Reading a nanobody interface on a terminase small subunit

The starting design is a nanobody modelled with its CDR2 and CDR3 loops against the terminase small subunit from Mannheimia, or possibly one domain of that protein. All structures and outcomes here are computed from models of the interface, and none is measured. Numbering runs sequentially along each chain, with no antibody scheme.

Target sequence: MPRIRTETLTEKQEAFCIAYLECGNILKAYQSVNTGSMKPHSMRARASEMMNDYRVFNELKQLIRARKAKGERLPKFRKGSLMAEWLESNNLKNDP

Starting nanobody: QVQLQESGGGLVQAGGSLRLTCALSERISSSNAMGWFRQPPGKEREFVASLFVNHGLTHYTDSVKGRFTISRDNAENTLYLQMNSLKTEDTAVYYCAAGRSFDLVDEEDYDYWGQGTQVTVSS

This is the structural model for those sequences.
Amino acid sequence: MPRIRTETLTEKQEAFCIAYLECGNILKAYQSVNTGSMKPHSMRARASEMMNDYRVFNELKQLIRARKAKGERLPKFRKGSLMAEWLESNNLKNDP
Amino acid sequence: QVQLQESGGGLVQAGGSLRLTCALSERISSSNAMGWFRQPPGKEREFVASLFVNHGLTHYTDSVKGRFTISRDNAENTLYLQMNSLKTEDTAVYYCAAGRSFDLVDEEDYDYWGQGTQVTVSS
């Protein structure tokens, strides 16, 4: 297995990573894994906390590298986002 | 509550340099996002540069790439904007901002704002 993630991620964190790599939008991904009633301001704060967790970001990096190794395309990430800047700095953007 | 105060603005000749400083009243947590915005005369405030503090990654609007550098000094709780090769179109009120954002180009992504400092670039 190319990565170790079992005891370092919750089911919610894992589901978030999958959703984010599908849609490229942090808030939309967080909303998809959070079925509770929550005010929009609290939702943004929780989504930000999810994305800033090193375990979550490290999992995203691993999943991205695995998808690129298989020749798979990534979703379009929002310009100026953490993921967009990380992809640029590591030369991992989609091929034209 | 975090308070931000910009300094270092002023009048400079085109081609010159300025260094803006933003003092924060307290250390922002590990999830902090920091940035600079500017409001040119008669225009809406626009994004200039951002910093993801914990990841060391930065983003710049196209018109300032290669000329401006955003940085911070965690020990001094200070954000900087080094502005080189200034042009008259860089004339604006410059604002520093901080928040717990994961997207750093929109104003809604920042929770705390300074009062602004005027930068005027003369030809």

In the binder's CDR2, Phe52 rests on target Ser81 and Leu82, His55 on target Phe57 and Leu82, and Leu57 on target Glu85 and Trp86. Binder His59 hydrogen-bonds to target Glu85, and framework Asp62 pairs with target Lys79. In CDR3, Arg100 and Phe102 meet the target helix around Ser48, while Asp103 and Asp106 form salt bridges with target Arg78.

Each trial makes edits to the baseline, the best design so far, and is compared with it. Edits always name binder positions.

Which direction does predicted binding move with H55Y+S101K+D103E? Binder His55 lies against target Phe57 and Leu82, Ser101 grazes target Ser48, and Asp103 pairs with target Arg78. Binding is predicted to move downward. Tyr55 keeps the histidine's partners and Lys101 leans on Ser48, but Glu103 shifts to target Ile26. Trading a salt bridge for an acid beside a hydrophobic side chain may explain the loss.

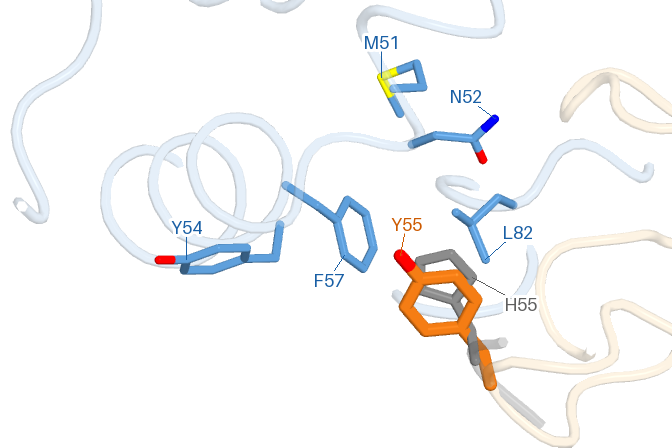
H55Y near target Phe57 and Leu82, with the old side chain gray, the new one orange and the target's residues blue. These views use one predicted model apiece and draw its polar contacts as dashes; a bond that most other predictions lack is treated as absent in the text.

Predict the consequence of F102K+D103E for target engagement. Binder Phe102 sits on target Ser48 and Met51, and Asp103 is bridged to target Arg78. Engagement is probably weaker, and the model cannot place this variant reliably. Lysine puts a charge where a hydrophobic ring was, which may be costly, though D103E could also contribute.

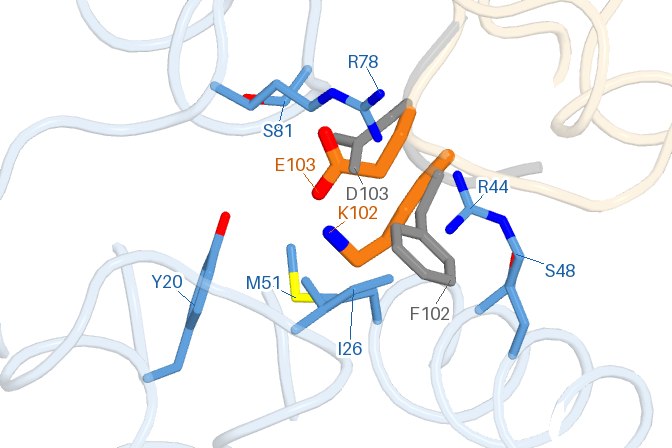
F102K and D103E with target Ile26, Ser48, Met51 and Arg78.

Does the S31F+F102Y+L104F variant weaken or strengthen the association? Binder Ser31 and Leu104 only brush target Asn52 and Gly80, respectively, while Phe102 covers target Ser48 and Met51. It is predicted to do neither, so the baseline stays. Tyr102 meets target Ile26, Arg44 and Ser48, and binder Asn32 settles against target Asn52. The added phenylalanines find little to hold, so their bulk probably goes unused.

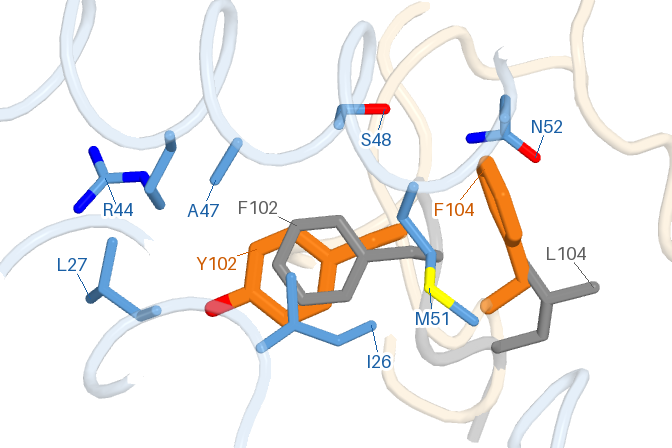
F102Y and L104F with target Ile26, Arg44, Ser48 and Asn52.

Pick the right word for the predicted binding of H55I+T58K+H59R: stronger or weaker? Binder His55 touches target Phe57 and Leu82, Thr58 skims target Glu85, and His59 bonds to Glu85 beside target Lys79 and Gly80. Weaker, by a wide margin, with no dependable placement. Positive charges might seem suited to Glu85, but they could also repel Lys79, and both histidines are lost at once.

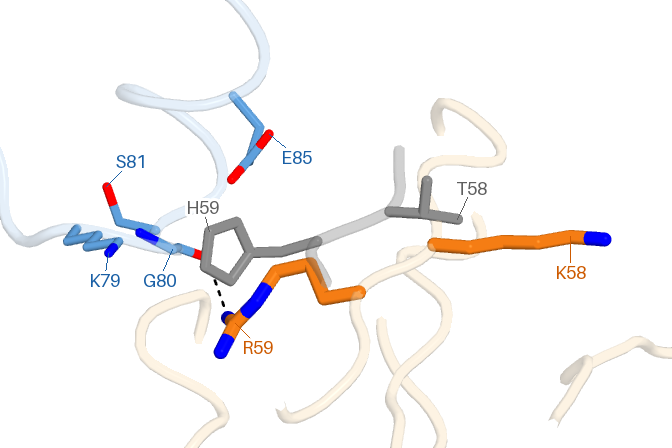
H59R and T58K with target Lys79, Gly80 and Glu85.

Where does binding move with T58S+S101Y+D106G? Binder Thr58 and Ser101 lightly touch target Glu85 and Ser48, respectively, and Asp106 pairs with target Arg78. The prediction stays about flat, and the baseline is kept. Tyr101 hydrogen-bonds to target His41 and lies along target Arg44 and Ala45, while Gly106 gives up the salt bridge. The gain and loss may cancel.

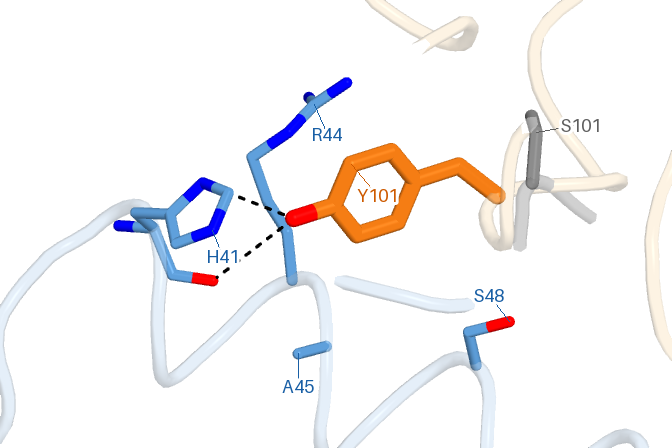
S101Y with target His41, Arg44, Ala45 and Ser48.

What should N54Y+L57E do to target engagement? Binder Asn54 has no steady partner, and Leu57 nestles against target Glu85 and Trp86. Engagement is expected to be much weaker, and the model leaves the binder's position uncertain. A likely cause is Glu57, which replaces a hydrophobic contact with a negative charge next to the target's own acid.

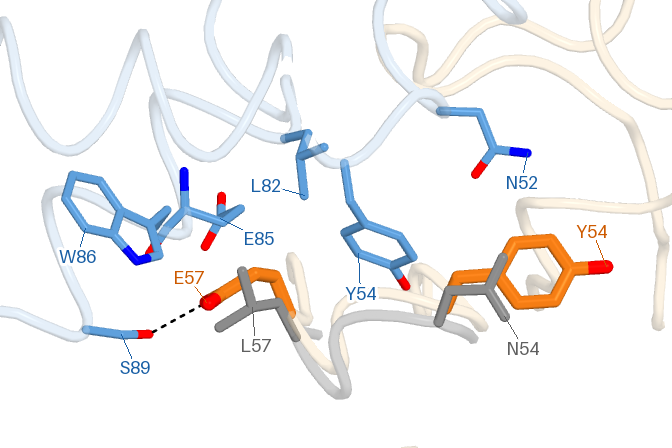
L57E and N54Y with target Tyr54, Glu85 and Trp86.

Does S31N+H59N weaken or strengthen the association? Binder Ser31 just reaches target Asn52, while His59 touches target Lys79 and Gly80 and bonds to target Glu85. It greatly weakens the predicted association, leaving no trustworthy arrangement. Since Ser31 makes so little contact, His59 is the likelier loss. The shorter asparagine may fail to reproduce its fit against Glu85.

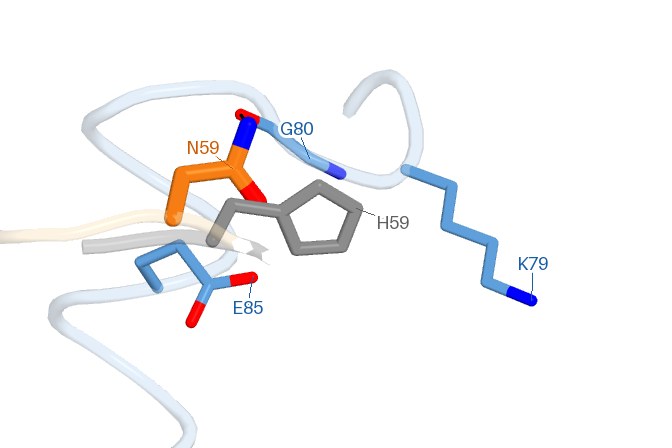
H59N with target Lys79, Gly80 and Glu85.

Is F102W+L104I+D109M a stronger or weaker binder? Binder Phe102 rests on target Ser48 and Met51, Leu104 grazes target Gly80, and Asp109 lies at the edge of target Arg78. Weaker, the model predicts, without settling on a convincing complex. Tryptophan may be too large for the site, and methionine removes an acid near the arginine, but these effects cannot be separated.

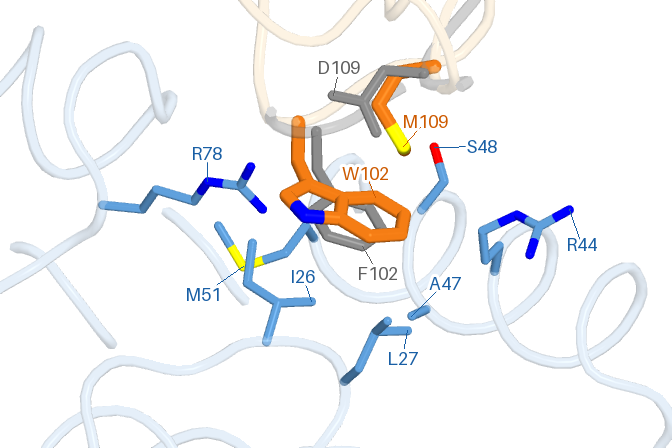
F102W and D109M with target Ile26, Ser48, Met51 and Arg78.

Which way does binding go with T58S+R100N? Binder Thr58 brushes target Glu85, and Arg100 makes a backbone hydrogen bond with target Ser48. Predicted binding stays about level, so neither edit is kept. Asn100 preserves that bond and adds one to target Asn52, which binder Asn32 now also touches. The long arginine side chain appears dispensable.

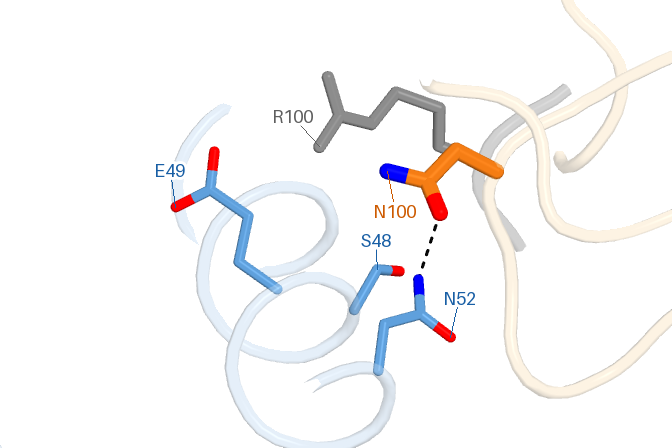
R100N with target Ser48, Glu49 and Asn52.

Predict the effect of N54W+L57H+F102Y on engagement. Binder Asn54 has no lasting contact, Leu57 lies on target Glu85 and Trp86, and Phe102 on target Ser48 and Met51. Engagement is probably far weaker, and no placement is reliable. Tyr102 was tolerated in an earlier combination, so suspicion falls on CDR2, where position 54 gains bulk and position 57 becomes more polar.

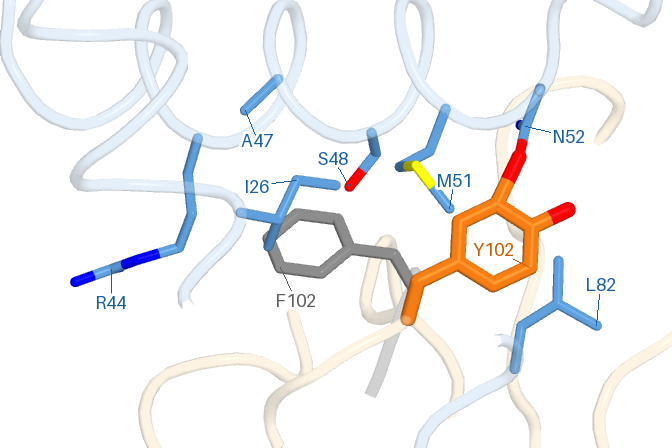
F102Y with target Ile26, Arg44, Ser48 and Met51.

Does S101N+D109A loosen or tighten the association? Binder Ser101 and Asp109 make only glancing contact with target Ser48 and Arg78, respectively. It is predicted to loosen it. Asn101 gains a backbone hydrogen bond with Ser48, but Ala109 has no steady partner and binder Phe102 leaves target Met51. The new bond may not repay that lost contact and the removal of a charge near Arg78.

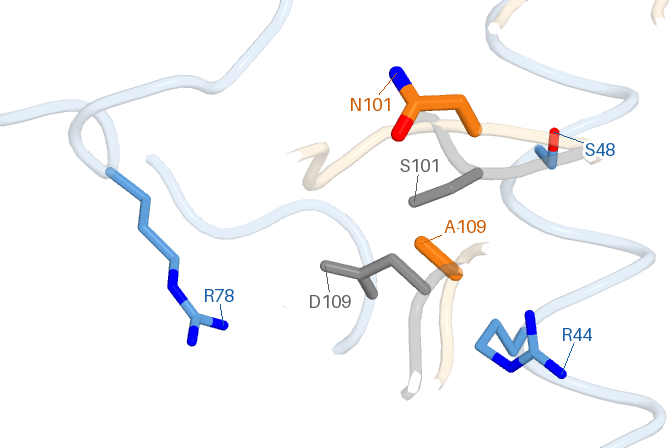
S101N and D109A with target Arg44, Ser48 and Arg78.

Stronger or weaker: which describes S101G+D103T+V105I? Binder Ser101 skims target Ser48, Asp103 pairs with target Arg78, and Val105 scarcely reaches target Lys79 and Gly80. Much stronger, by prediction, and all three edits enter the baseline. Thr103 fits against Arg78 and Gly80, and Ile105 closes onto Lys79 and Gly80. Binder Phe102 gains target Leu27 and Arg44, and binder His55 bonds to the backbone of target Asn52.

This comes despite losing the salt bridges from binder Asp103 and Asp62, along with binder His59's contacts to target Lys79 and Gly80. Glycine's flexibility and the two branched side chains may let CDR3 sit more snugly, though no edit can be credited alone.

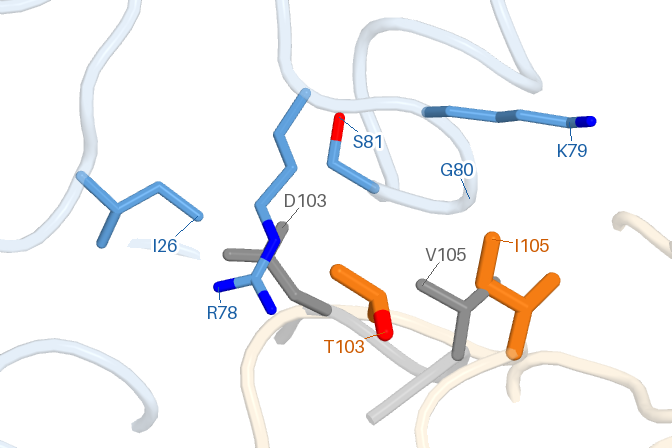
D103T and V105I with target Arg78, Lys79 and Gly80.

Which direction does binding take with T103N+I105T? Binder Thr103 lies against target Arg78 and Gly80, and Ile105 against target Lys79 and Gly80. The prediction goes sharply downward. Asn103 bonds to the Lys79 backbone and binder Asp109 pairs with target Arg44, but Thr105 hardly reaches the target loop. Binder His55 loses its bond to target Asn52, and binder Glu108 its bridge to Arg78. Close nonpolar contact here seems worth more than the new polar links.

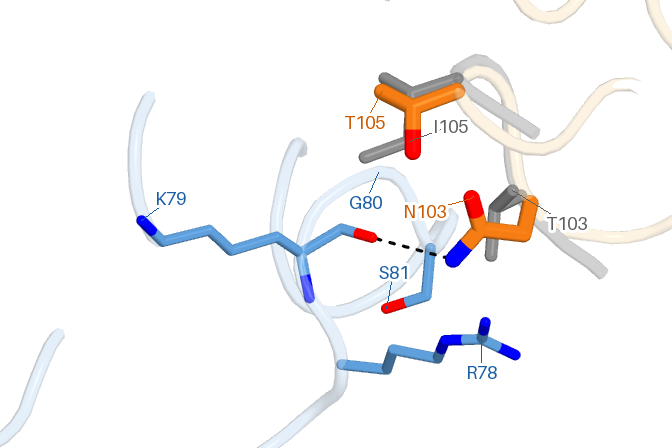
T103N and I105T with target Arg78, Lys79, Gly80 and Ser81.

What follows for engagement from L57K+F102W? Binder Leu57 touches target Glu85 and Trp86, and Phe102 now sits among target Ile26, Leu27, Arg44, Ala47 and Ser48. Engagement is probably much weaker, with the binder's position unresolved. Lysine could in principle pair with Glu85, but may cover Trp86 poorly, and tryptophan may again crowd the site around position 102.

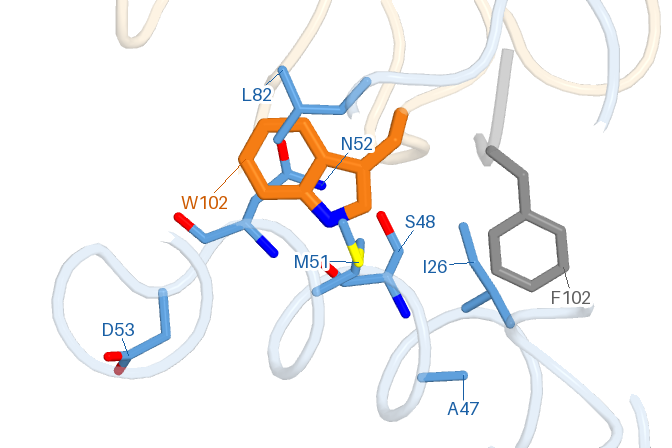
F102W, with the variant laid onto the earlier design's pose, near target Ile26, Ala47, Ser48 and Met51.

Does F52S+F102Y weaken or strengthen the association? Binder Phe52 spans target Ser81, Leu82 and Glu85, while Phe102 occupies the patch around target Ile26 and Leu27. It is predicted to weaken it greatly. Tyr102 keeps much of that patch, but Ser52 only grazes Leu82. Binder Leu57 and Leu104 move against Leu82, binder His55 switches its bond from target Asn52 to Met51, and binder Arg100 loses its bond to target Ser48. Removing the ring at 52 probably leaves a gap that this rearrangement fills poorly.

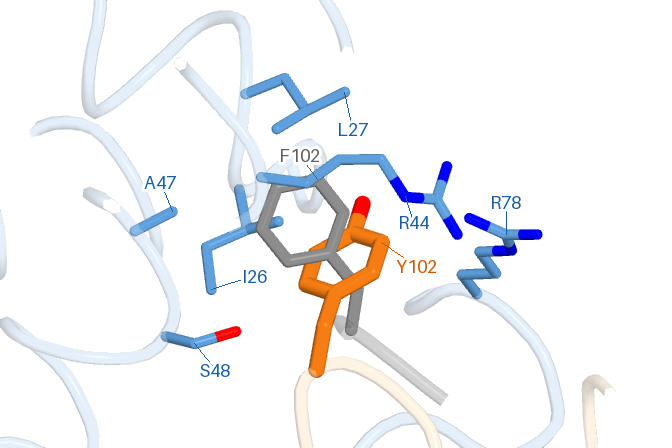
F102Y with target Ile26, Leu27, Arg44 and Arg78.

Is binding stronger or weaker with N32L+F102V+T103Y? Binder Asn32 hydrogen-bonds to target Ser48 and Asn52, Phe102 covers the target's Ile26 patch, and Thr103 meets target Arg78 and Gly80. Neither; the prediction is about equal, and the baseline stands. Leu32 lies along target Ser48, Glu49 and Asn52, Val102 keeps the patch except for Arg44, and Tyr103 touches Arg78 and Ser81. Binder Gly101 gains a bond to Ser48 as Glu108 loses its bridge to Arg78. Position 102 apparently can manage without a ring, at least in this company.

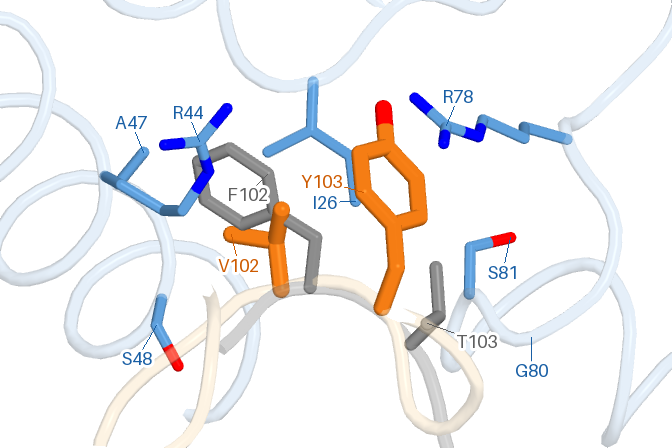
F102V and T103Y with target Ile26, Ala47, Arg78 and Ser81.

How does binding move with L57R+R100N+I105V? Binder Leu57 rests on target Glu85 and Trp86, Arg100 has its backbone bond with target Ser48, and Ile105 touches target Lys79 and Gly80. Predicted binding falls steeply, and the model finds no convincing placement. R100N was tolerated before, so the likelier causes are the charge beside Trp86 and the shorter side chain at 105.

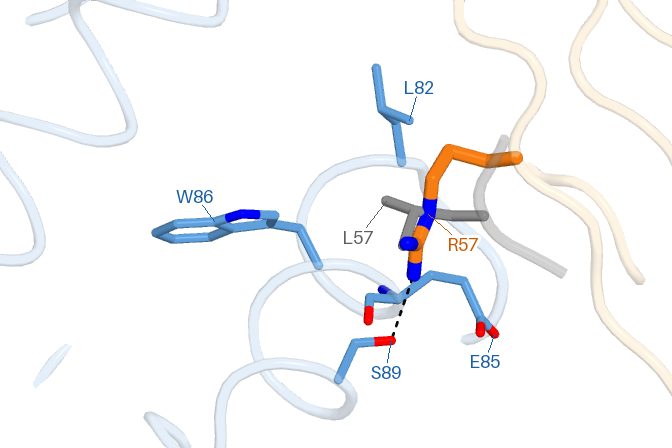
L57R with target Leu82, Glu85, Trp86 and Ser89.

Predict the consequence of F52L+G101K+T103N for engagement. Binder Phe52 covers target Ser81, Leu82 and Glu85, Gly101 brushes target Ser48, and Thr103 sits against target Arg78 and Gly80. Engagement is probably far weaker, and the modelled complex is uncertain. Each edit could contribute, since leucine offers less surface than phenylalanine, lysine removes glycine's freedom, and asparagine lacks threonine's methyl group.

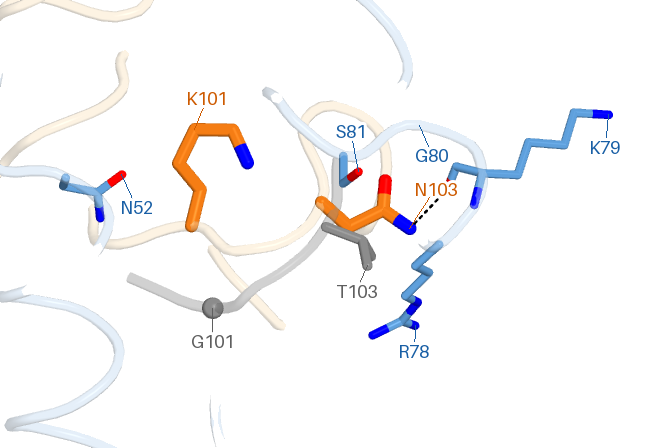
T103N and G101K with target Asn52, Arg78, Lys79 and Gly80.

Does R100N+L104I weaken or strengthen the association? Binder Arg100 makes a backbone hydrogen bond with target Ser48, and Leu104 bonds backbone to backbone with target Gly80. It strengthens the predicted association, and both edits join the baseline. Asn100 and Ile104 keep the same bonds, so the contacts do not explain the gain. Both edits appeared earlier in variants that did not improve, which suggests that their value depends on the surrounding sequence.

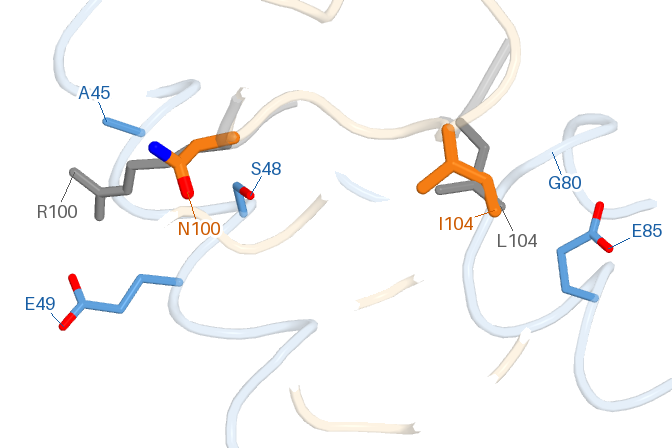
R100N and L104I with target Ser48, Glu49 and Gly80.

The best design overall carries R100N+S101G+D103T+L104I+V105I, all in CDR3. It is predicted to bind far better than the start, and its modelled interface is confident.

Final nanobody: QVQLQESGGGLVQAGGSLRLTCALSERISSSNAMGWFRQPPGKEREFVASLFVNHGLTHYTDSVKGRFTISRDNAENTLYLQMNSLKTEDTAVYYCAAGNGFTIIDEEDYDYWGQGTQVTVSS

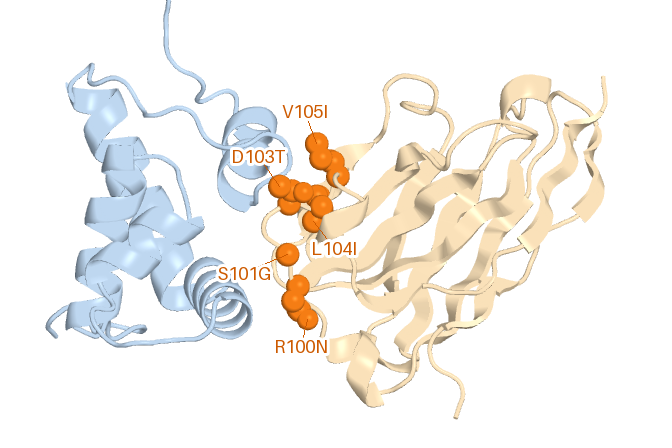
The whole final complex, with the target pale blue, the binder pale orange and the side chains that differ from the start as orange spheres.

Because the edits came in groups, the preferences at individual positions are inferences. In CDR2, the predictions favor keeping aromatic Phe52 over target Leu82, His55 against target Tyr54, Phe57 and Leu82, hydrophobic Leu57 against target Trp86, and His59 bonded to target Glu85. Every variant that made position 52 smaller, put a polar or charged residue at 57, or replaced His59 fared far worse.

In CDR3, they favor a moderately sized hydrophobic side chain at 102 for the target's Ile26, Leu27 and Ala47 patch. Phenylalanine serves, tyrosine and valine can be tolerated, and lysine and tryptophan appear only in variants predicted to bind less well. Gly101, Thr103 and Ile105 together suit a close approach to the target, with the latter two against its loop from Arg78 to Gly80. Binder Asn100 and Ile104 hold backbone hydrogen bonds with target Ser48 and Gly80, while acidic Asp106, Glu108 and Asp109 surround target Arg78. The predictions argue against lysine at 101, glutamate or asparagine at 103, and shrinking Ile105 to make room for polar contacts at the expense of a close fit.